The target is a bacterial acetyltransferase family protein.

Target sequence: MTWKVKNFNELTTTELFYIYQQRIKIFVVEQNCPYQDIDELDLTSLHVFKQSESGEIMAYGRIIAQDPRLHFGRIIVAQKYRKTGLGKELLSTILKTIEEKFPNREIEIQAQAYLEKFYGSFGFLPISEIYLEDDIPHIDMLRQV

Starting minibinder: RELSPRRQRYTRLNNEARRKWKAEVEGISEAVFDALGITNPYERRDFRRALRRAYIDAYIASQ

Structure prediction before any mutation:
Amino acid sequence: MTWKVKNFNELTTTELFYIYQQRIKIFVVEQNCPYQDIDELDLTSLHVFKQSESGEIMAYGRIIAQDPRLHFGRIIVAQKYRKTGLGKELLSTILKTIEEKFPNREIEIQAQAYLEKFYGSFGFLPISEIYLEDDIPHIDMLRQV
Amino acid sequence: RELSPRRQRYTRLNNEARRKWKAEVEGISEAVFDALGITNPYERRDFRRALRRAYIDAYIASQ
Repeated sequence: MTWKVKNFNELTTTELFYIYQQRIKIFVVEQNCPYQDIDELDLTSLHVFKQSESGEIMAYGRIIAQDPRLHFGRIIVAQKYRKTGLGKELLSTILKTIEEKFPNREIEIQAQAYLEKFYGSFGFLPISEIYLEDDIPHIDMLRQV
Repeated sequence: RELSPRRQRYTRLNNEARRKWKAEVEGISEAVFDALGITNPYERRDFRRALRRAYIDAYIASQ
């Protein structure tokens, strides 16, 4: 099973179905948070995902190349594949994709502070003091070209 | 690898802008979300992040 990286218009209807099924399952149903997870950013994003042989989405993320900064989000590792290194593999694939398709682009993130070392292992450096968002510690980080 | 001098300046200005946002803007933006009926915490956080990013960018550009 290999990583797929597709523009929205390159997704098959079946791929889109399983992506949205998994996103709704995790971000809306499991988190008990009714909101519009499917937004117009999907139309212009690169979709990065790995599927099982049955078509289930094992891991997923999207890359948003808008305005002055690249973003990525909607990060999923399906529960039964967690703690297997798939999350690191997903982030590595996202960063490699960004480097290949959007060269010379810096990436800025607003990370929860406990993930500072995780993102640090991918070359992100702190660019803020720790601050609270909804009482959760956060830190801004930047990956330079 | 360490931050370039340009990014070290950015870090200082980013911190300044965040402190001013918290002190001067955050409360007002939350009151606007209340008035607009934006009560879903994830939607609200998304709007707050977008507004704060716009504020920080404008502050830094003005320096």

All structures and binding effects here are computed, and would need experiments to confirm them.

## Variant 1: Arg49Lys

Arg49, on the binder's second helix, hydrogen-bonds to target Gln110 and lies against target Glu133, forming a salt bridge. Once Arg49Lys is adopted, the binder is predicted to bind more loosely. No reliable bound structure emerges. Lysine keeps the charge, so arginine's reach or its several hydrogen-bond donors may matter.

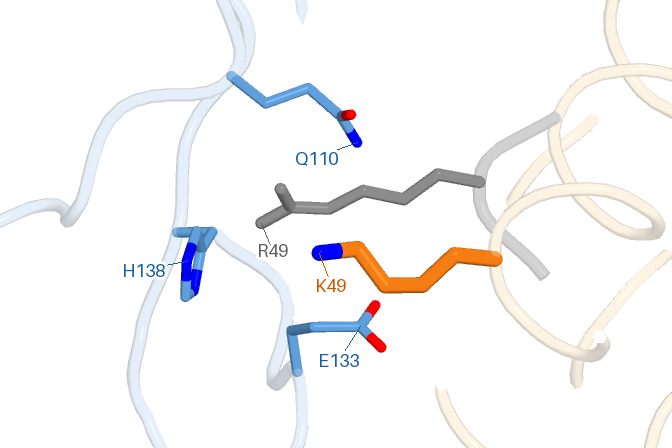
Arg49Lys, with the old side chain in gray, the new one in orange, and target Gln110, Glu133 and His138 in blue. Dashes in these pictures mark polar contacts in a single prediction; a bond that most other predictions lack is treated as absent in the text.

## Variant 2: Asp46Tyr

Asp46, on the same binder helix, has no lasting contact with the target. With Asp46Tyr, predicted affinity stays about level. Tyrosine finds no partner either, which may explain why, although binder Arg45 gains a salt bridge to target Asp134. The starting design remains the incumbent.

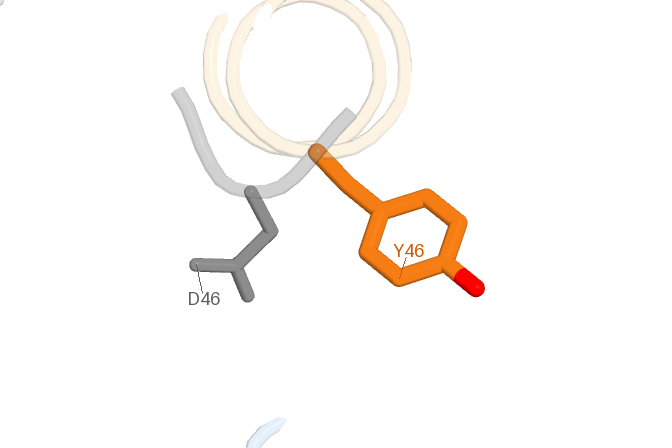
Asp46Tyr, with no target residue near enough to draw.

## Variant 3: Arg19Tyr

On the binder's first helix, Arg19 forms a salt bridge with target Glu129. Modelled affinity after Arg19Tyr: reduced. The binder's placement becomes uncertain, plausibly because a neutral ring cannot replace the charge pair.

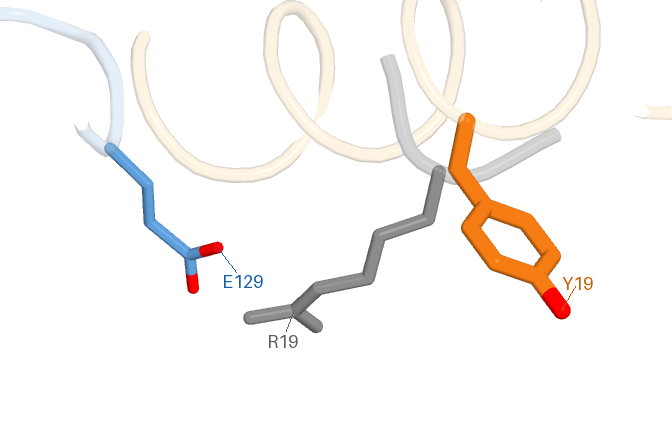
Arg19Tyr beside target Glu129.

## Variant 4: Thr11Leu

Thr11, also on the first helix, rests against target Ile127. Should Thr11Leu be adopted, the target is expected to be held more weakly. There is no dependable structure to inspect, but leucine may be too bulky here.

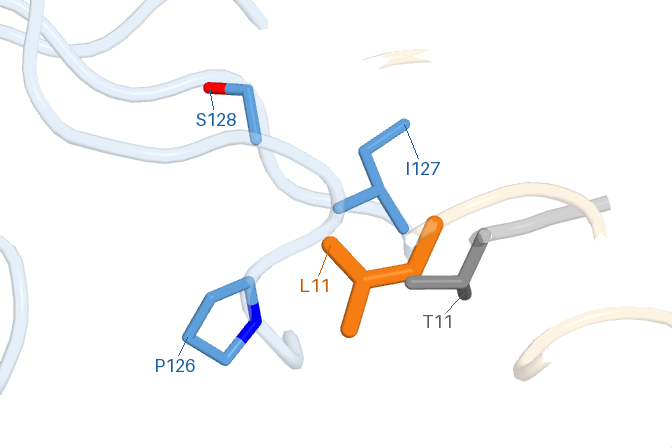
Thr11Leu with target Pro126, Ile127 and Ser128.

## Variant 5: Thr11Ile

This swap keeps the branched shape of binder Thr11 beside target Ile127, replacing its hydroxyl with an ethyl group. Predicted binding after Thr11Ile: reduced. The complex is again poorly defined, suggesting that a hydrophobic neighbor does not guarantee room for a larger hydrophobic residue.

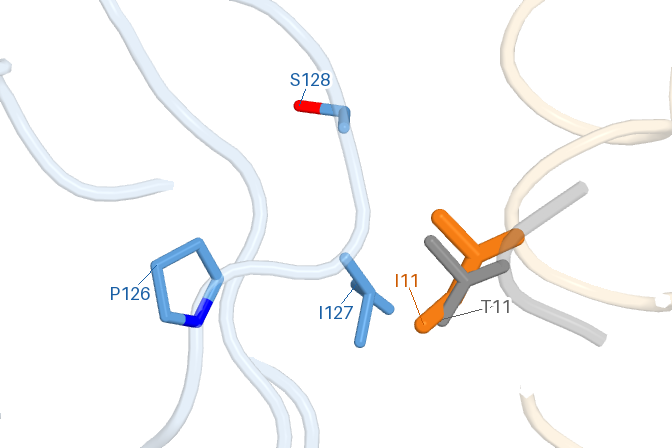
Thr11Ile with target Pro126, Ile127 and Ser128.

## Variant 6: Thr11Ala

Here binder Thr11, still against target Ile127, is cut back to a methyl side chain. Once Thr11Ala is adopted, the binder is predicted to bind more tightly. Alanine keeps that contact, while binder Arg7 and Tyr10 gain packing against target Gln144 and Glu108, respectively. Given the leucine and isoleucine results, a small residue probably lets the helix seat better. This variant becomes the incumbent.

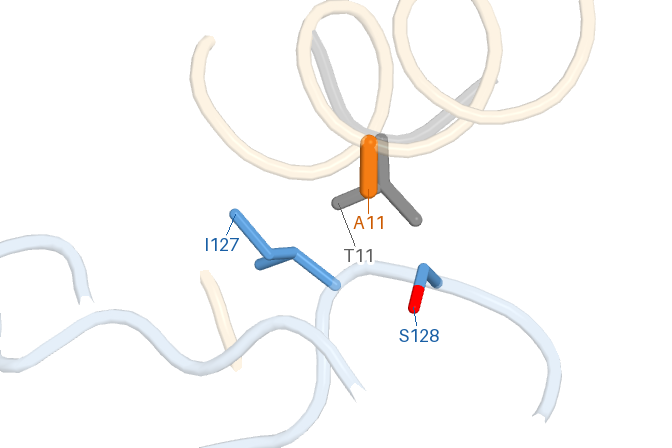
Thr11Ala beside target Ile127 and Ser128.

## Variant 7: Arg1Met

The binder's first residue, Arg1, only grazes target Leu125. In the event of Arg1Met, affinity is expected to decrease. Methionine settles against target Gly123, and contacts around target Arg69 rearrange. That arginine gains packing with binder Tyr10, but loses its salt bridge to binder Asp57 and sits near binder Arg7 instead of Arg53. These indirect changes may account for the drop.

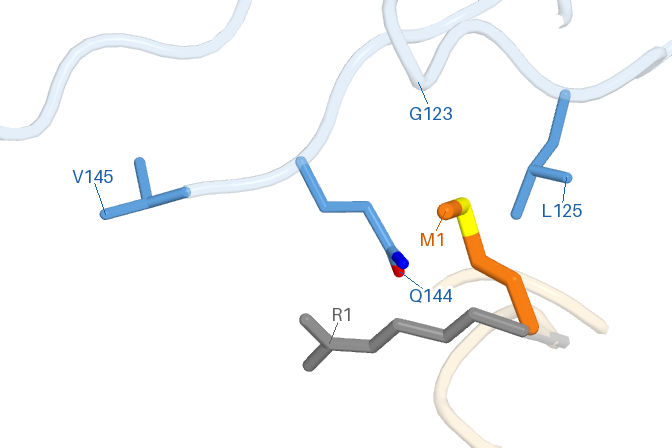
Arg1Met with target Gly123, Leu125, Gln144 and Val145.

## Variant 8: Arg18Pro

Arg18, on the binder's first helix, packs against and hydrogen-bonds to target Tyr131, and forms a salt bridge with target Asp140. Computed affinity after Arg18Pro: sharply reduced. No trustworthy binding arrangement is found. Proline cannot make those polar contacts and probably disrupts the helix too.

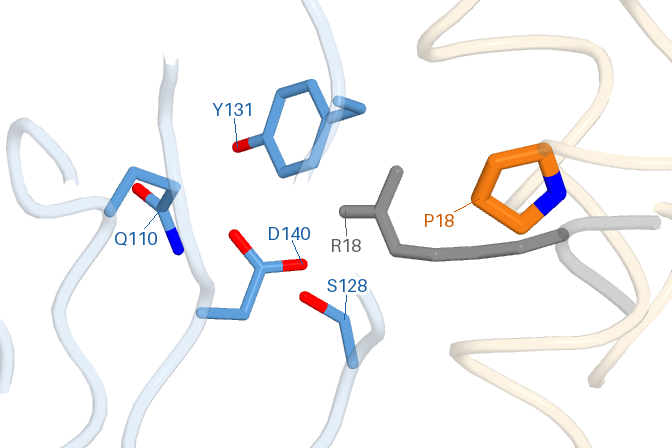
Arg18Pro with target Gln110, Ser128, Tyr131 and Asp140.

## Variant 9: Arg49Ala

In the incumbent, Arg49 lies against target Glu133 and pairs with its charge. Should Arg49Ala be adopted, the predicted hold on the target weakens. Alanine makes no consistent contact, and new packing between binder Arg45 and target Asp134 apparently cannot compensate. Together with the lysine result, this suggests a preference for arginine itself.

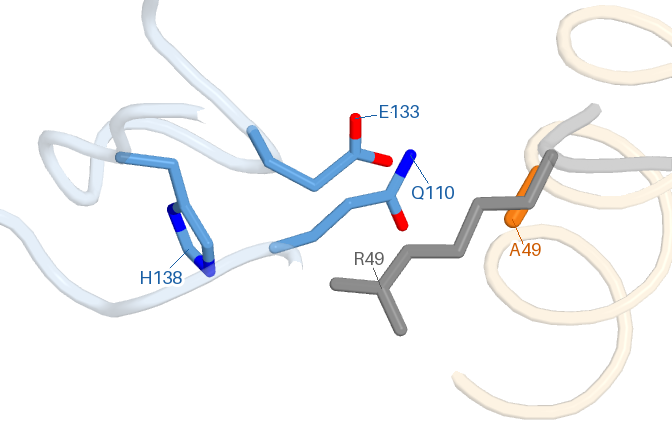
Arg49Ala with target Gln110, Glu133 and His138.

## Variant 10: Asn40Ile

Asn40, in the loop before the binder's second helix, hydrogen-bonds to the backbone of target Pro34. Modelled binding after Asn40Ile: essentially unchanged. Isoleucine has no stable partner. Binder Tyr42 loses contact with target Cys33 and binder Arg48 loses its salt bridges, while binder Arg45 picks up target Tyr35 and Asp134. The changes may cancel out, and the swap is not kept.

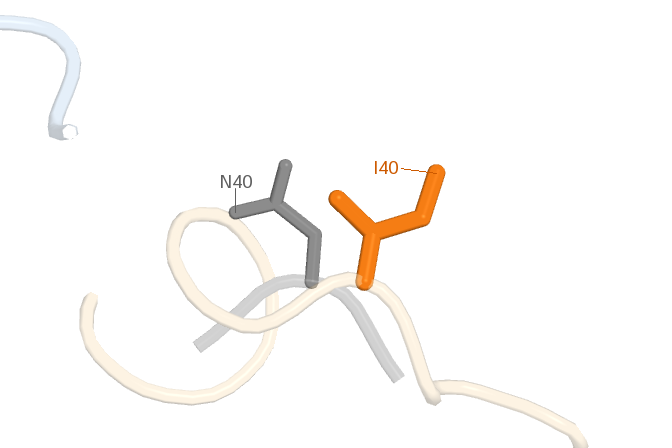
Asn40Ile, with the old binder overlaid on the new pose and no target residue close enough to show.

## Variant 11: Arg7Ala

Arg7, early in the binder's first helix, forms a salt bridge with target Glu106 and leans on target Leu142 and Gln144. With Arg7Ala in place, the binder is computed to bind more tightly. Alanine only brushes the latter two. Elsewhere, binder Tyr10 meets target Arg69 and binder Arg45 pairs with target Asp134, while other contacts lapse, including the bridge from binder Arg48 to target Glu133. This mixed exchange gives no clear explanation. Arg7Ala/Thr11Ala is now the incumbent.

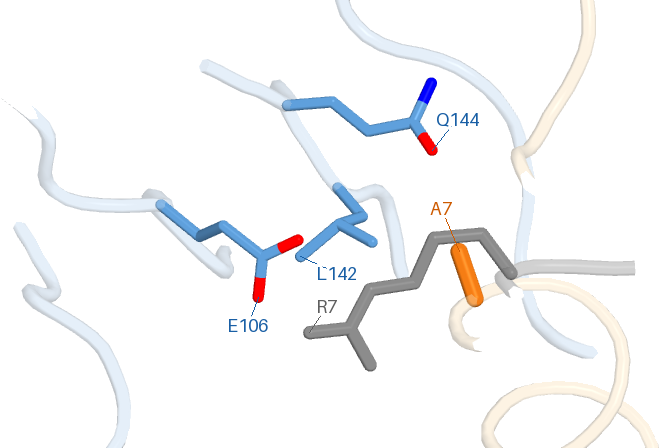
Arg7Ala with target Glu106, Leu142 and Gln144.

## Variant 12: Ala7Lys

Binder Ala7, which skims target Leu142 and Gln144, now becomes a long, positive residue. In the event of Ala7Lys, affinity is expected to stay put. Lysine packs against both and restores the salt bridge to target Glu106, although binder Ser4 loses a hydrogen bond to target Gln144. The bridge seems dispensable, and charge alone is unlikely to be arginine's drawback here. The incumbent keeps alanine.

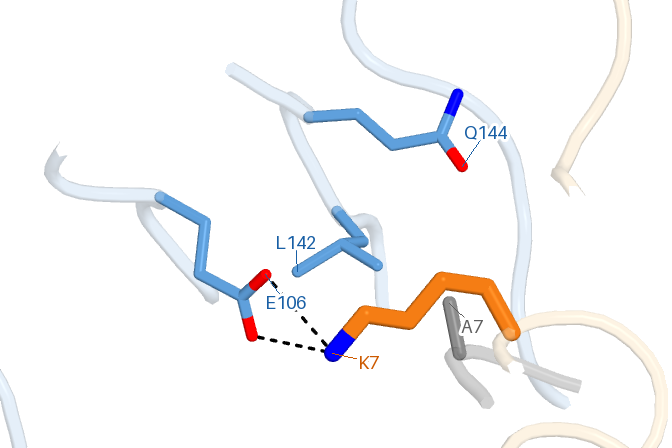
Ala7Lys with target Glu106, Leu142 and Gln144.

## Variant 13: Arg18Lys

This swap keeps the charge of binder Arg18, the partner of target Tyr131 and Asp140. Predicted affinity after Arg18Lys: greatly reduced. Lysine retains the packing and the salt bridge but lacks the hydrogen bond to Tyr131. Arginine's broad guanidinium group probably serves both partners in a way that a single amino group cannot.

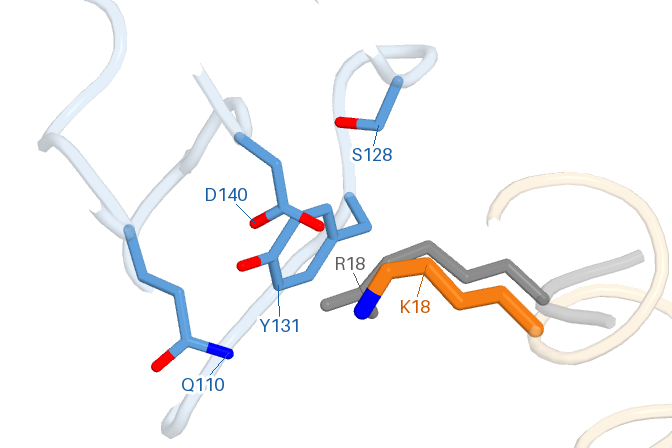
Arg18Lys with target Gln110, Ser128, Tyr131 and Asp140.

## Variant 14: Arg18Leu

Now a hydrophobic residue replaces binder Arg18 at its contacts with target Tyr131 and Asp140. Should Arg18Leu be adopted, the target is predicted to be held more weakly. Only the packing against Tyr131 survives, yet the penalty is smaller than with lysine. Leucine may suit the ring or the helix better, though the contacts do not settle this.

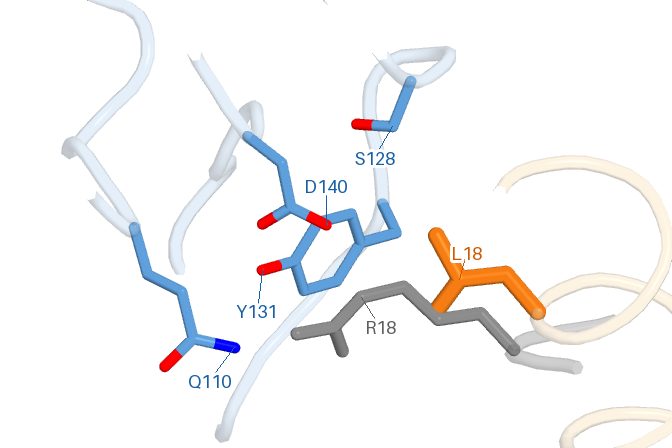
Arg18Leu with target Gln110, Ser128, Tyr131 and Asp140.

## Variant 15: Tyr10Asn

Tyr10, on the binder's first helix, nestles against target Arg69, Glu108 and Ile127 and hydrogen-bonds to Glu108. Computed binding after Tyr10Asn: much reduced. Asparagine keeps none of these contacts. Binder Asn14 also loses its hydrogen bonds to target Ile127 and Asp140, as does binder Ser4 to target Gln144, suggesting that the ring helps position this whole stretch.

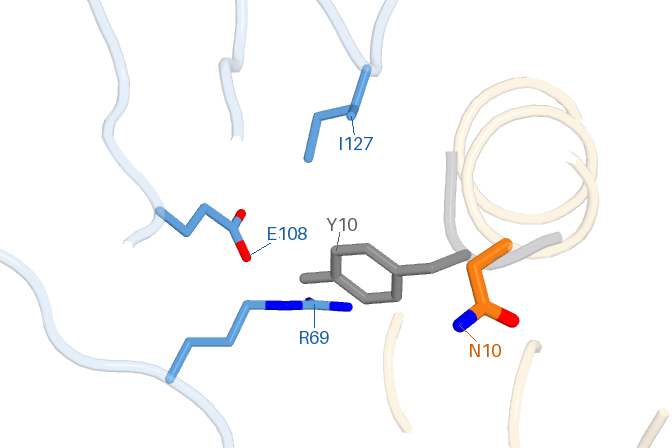
Tyr10Asn with target Arg69, Glu108 and Ile127.

## Variant 16: Arg1Lys

Binder Arg1, in glancing contact with target Leu125, is exchanged for another positive residue. Once Arg1Lys is adopted, the binder is expected to bind much as before. Lysine touches Leu125 just as lightly, which fits the neutral result. The incumbent stands.

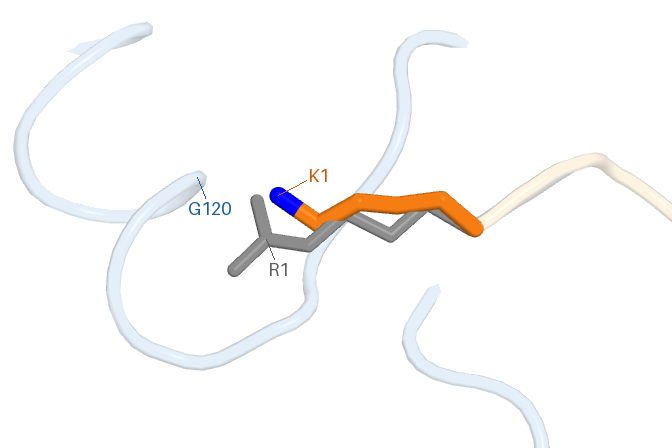
Arg1Lys with target Gly120.

## Variant 17: Asn15Met

Asn15, on the binder's first helix, sits against target Ser128 and hydrogen-bonds to the backbone of target Glu129. With Asn15Met, affinity is predicted to increase. Methionine gives up the hydrogen bond but lies across both target Ile127 and Ser128. The added nonpolar contact probably outweighs the loss, and the swap is kept.

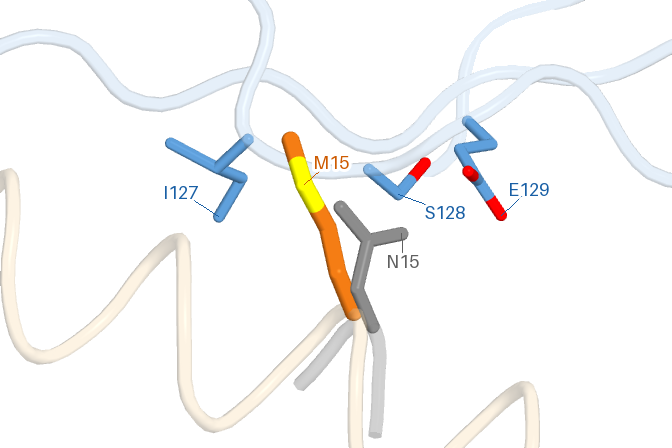
Asn15Met with target Ile127, Ser128 and Glu129.

## What this target wants

The best design is Arg7Ala/Thr11Ala/Asn15Met, with a confidently modelled interface and far better predicted binding than the start.

Final sequence: RELSPRAQRYARLNMEARRKWKAEVEGISEAVFDALGITNPYERRDFRRALRRAYIDAYIASQ

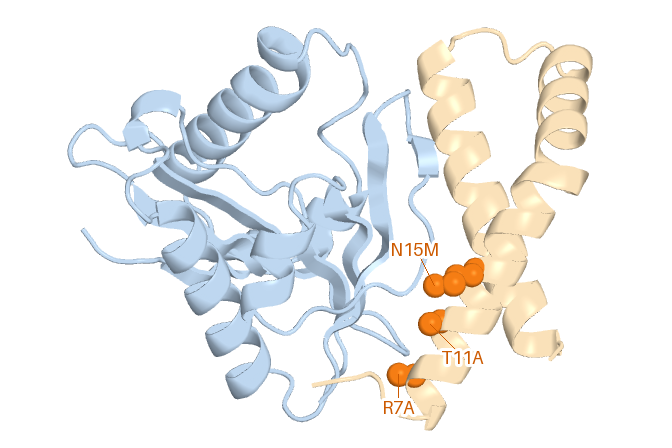
The final complex, with the target in pale blue, the binder in pale orange and the Arg7Ala/Thr11Ala/Asn15Met side chains as orange spheres.

The predictions favor a first helix fitted closely around target Ile127, with a small alanine at binder position 11 and a flexible, nonpolar methionine at 15. Binder Tyr10 and Arg18 appear to be the anchors, each combining packing with hydrogen bonding, at target Glu108 and Tyr131 respectively. At binder position 7, alanine is preferred to arginine, and lysine does about as well as alanine.

They also favor arginines facing the target's acidic residues: binder Arg18 with target Asp140, Arg19 with target Glu129, and Arg49 with target Glu133. Binder positions 40 and 46 tolerate the swaps tried without benefiting. On the binder, the predictions argue against bulk at 11, a short polar residue at 10, tyrosine at 19, methionine at 1, and replacing Arg18 or Arg49, even with lysine.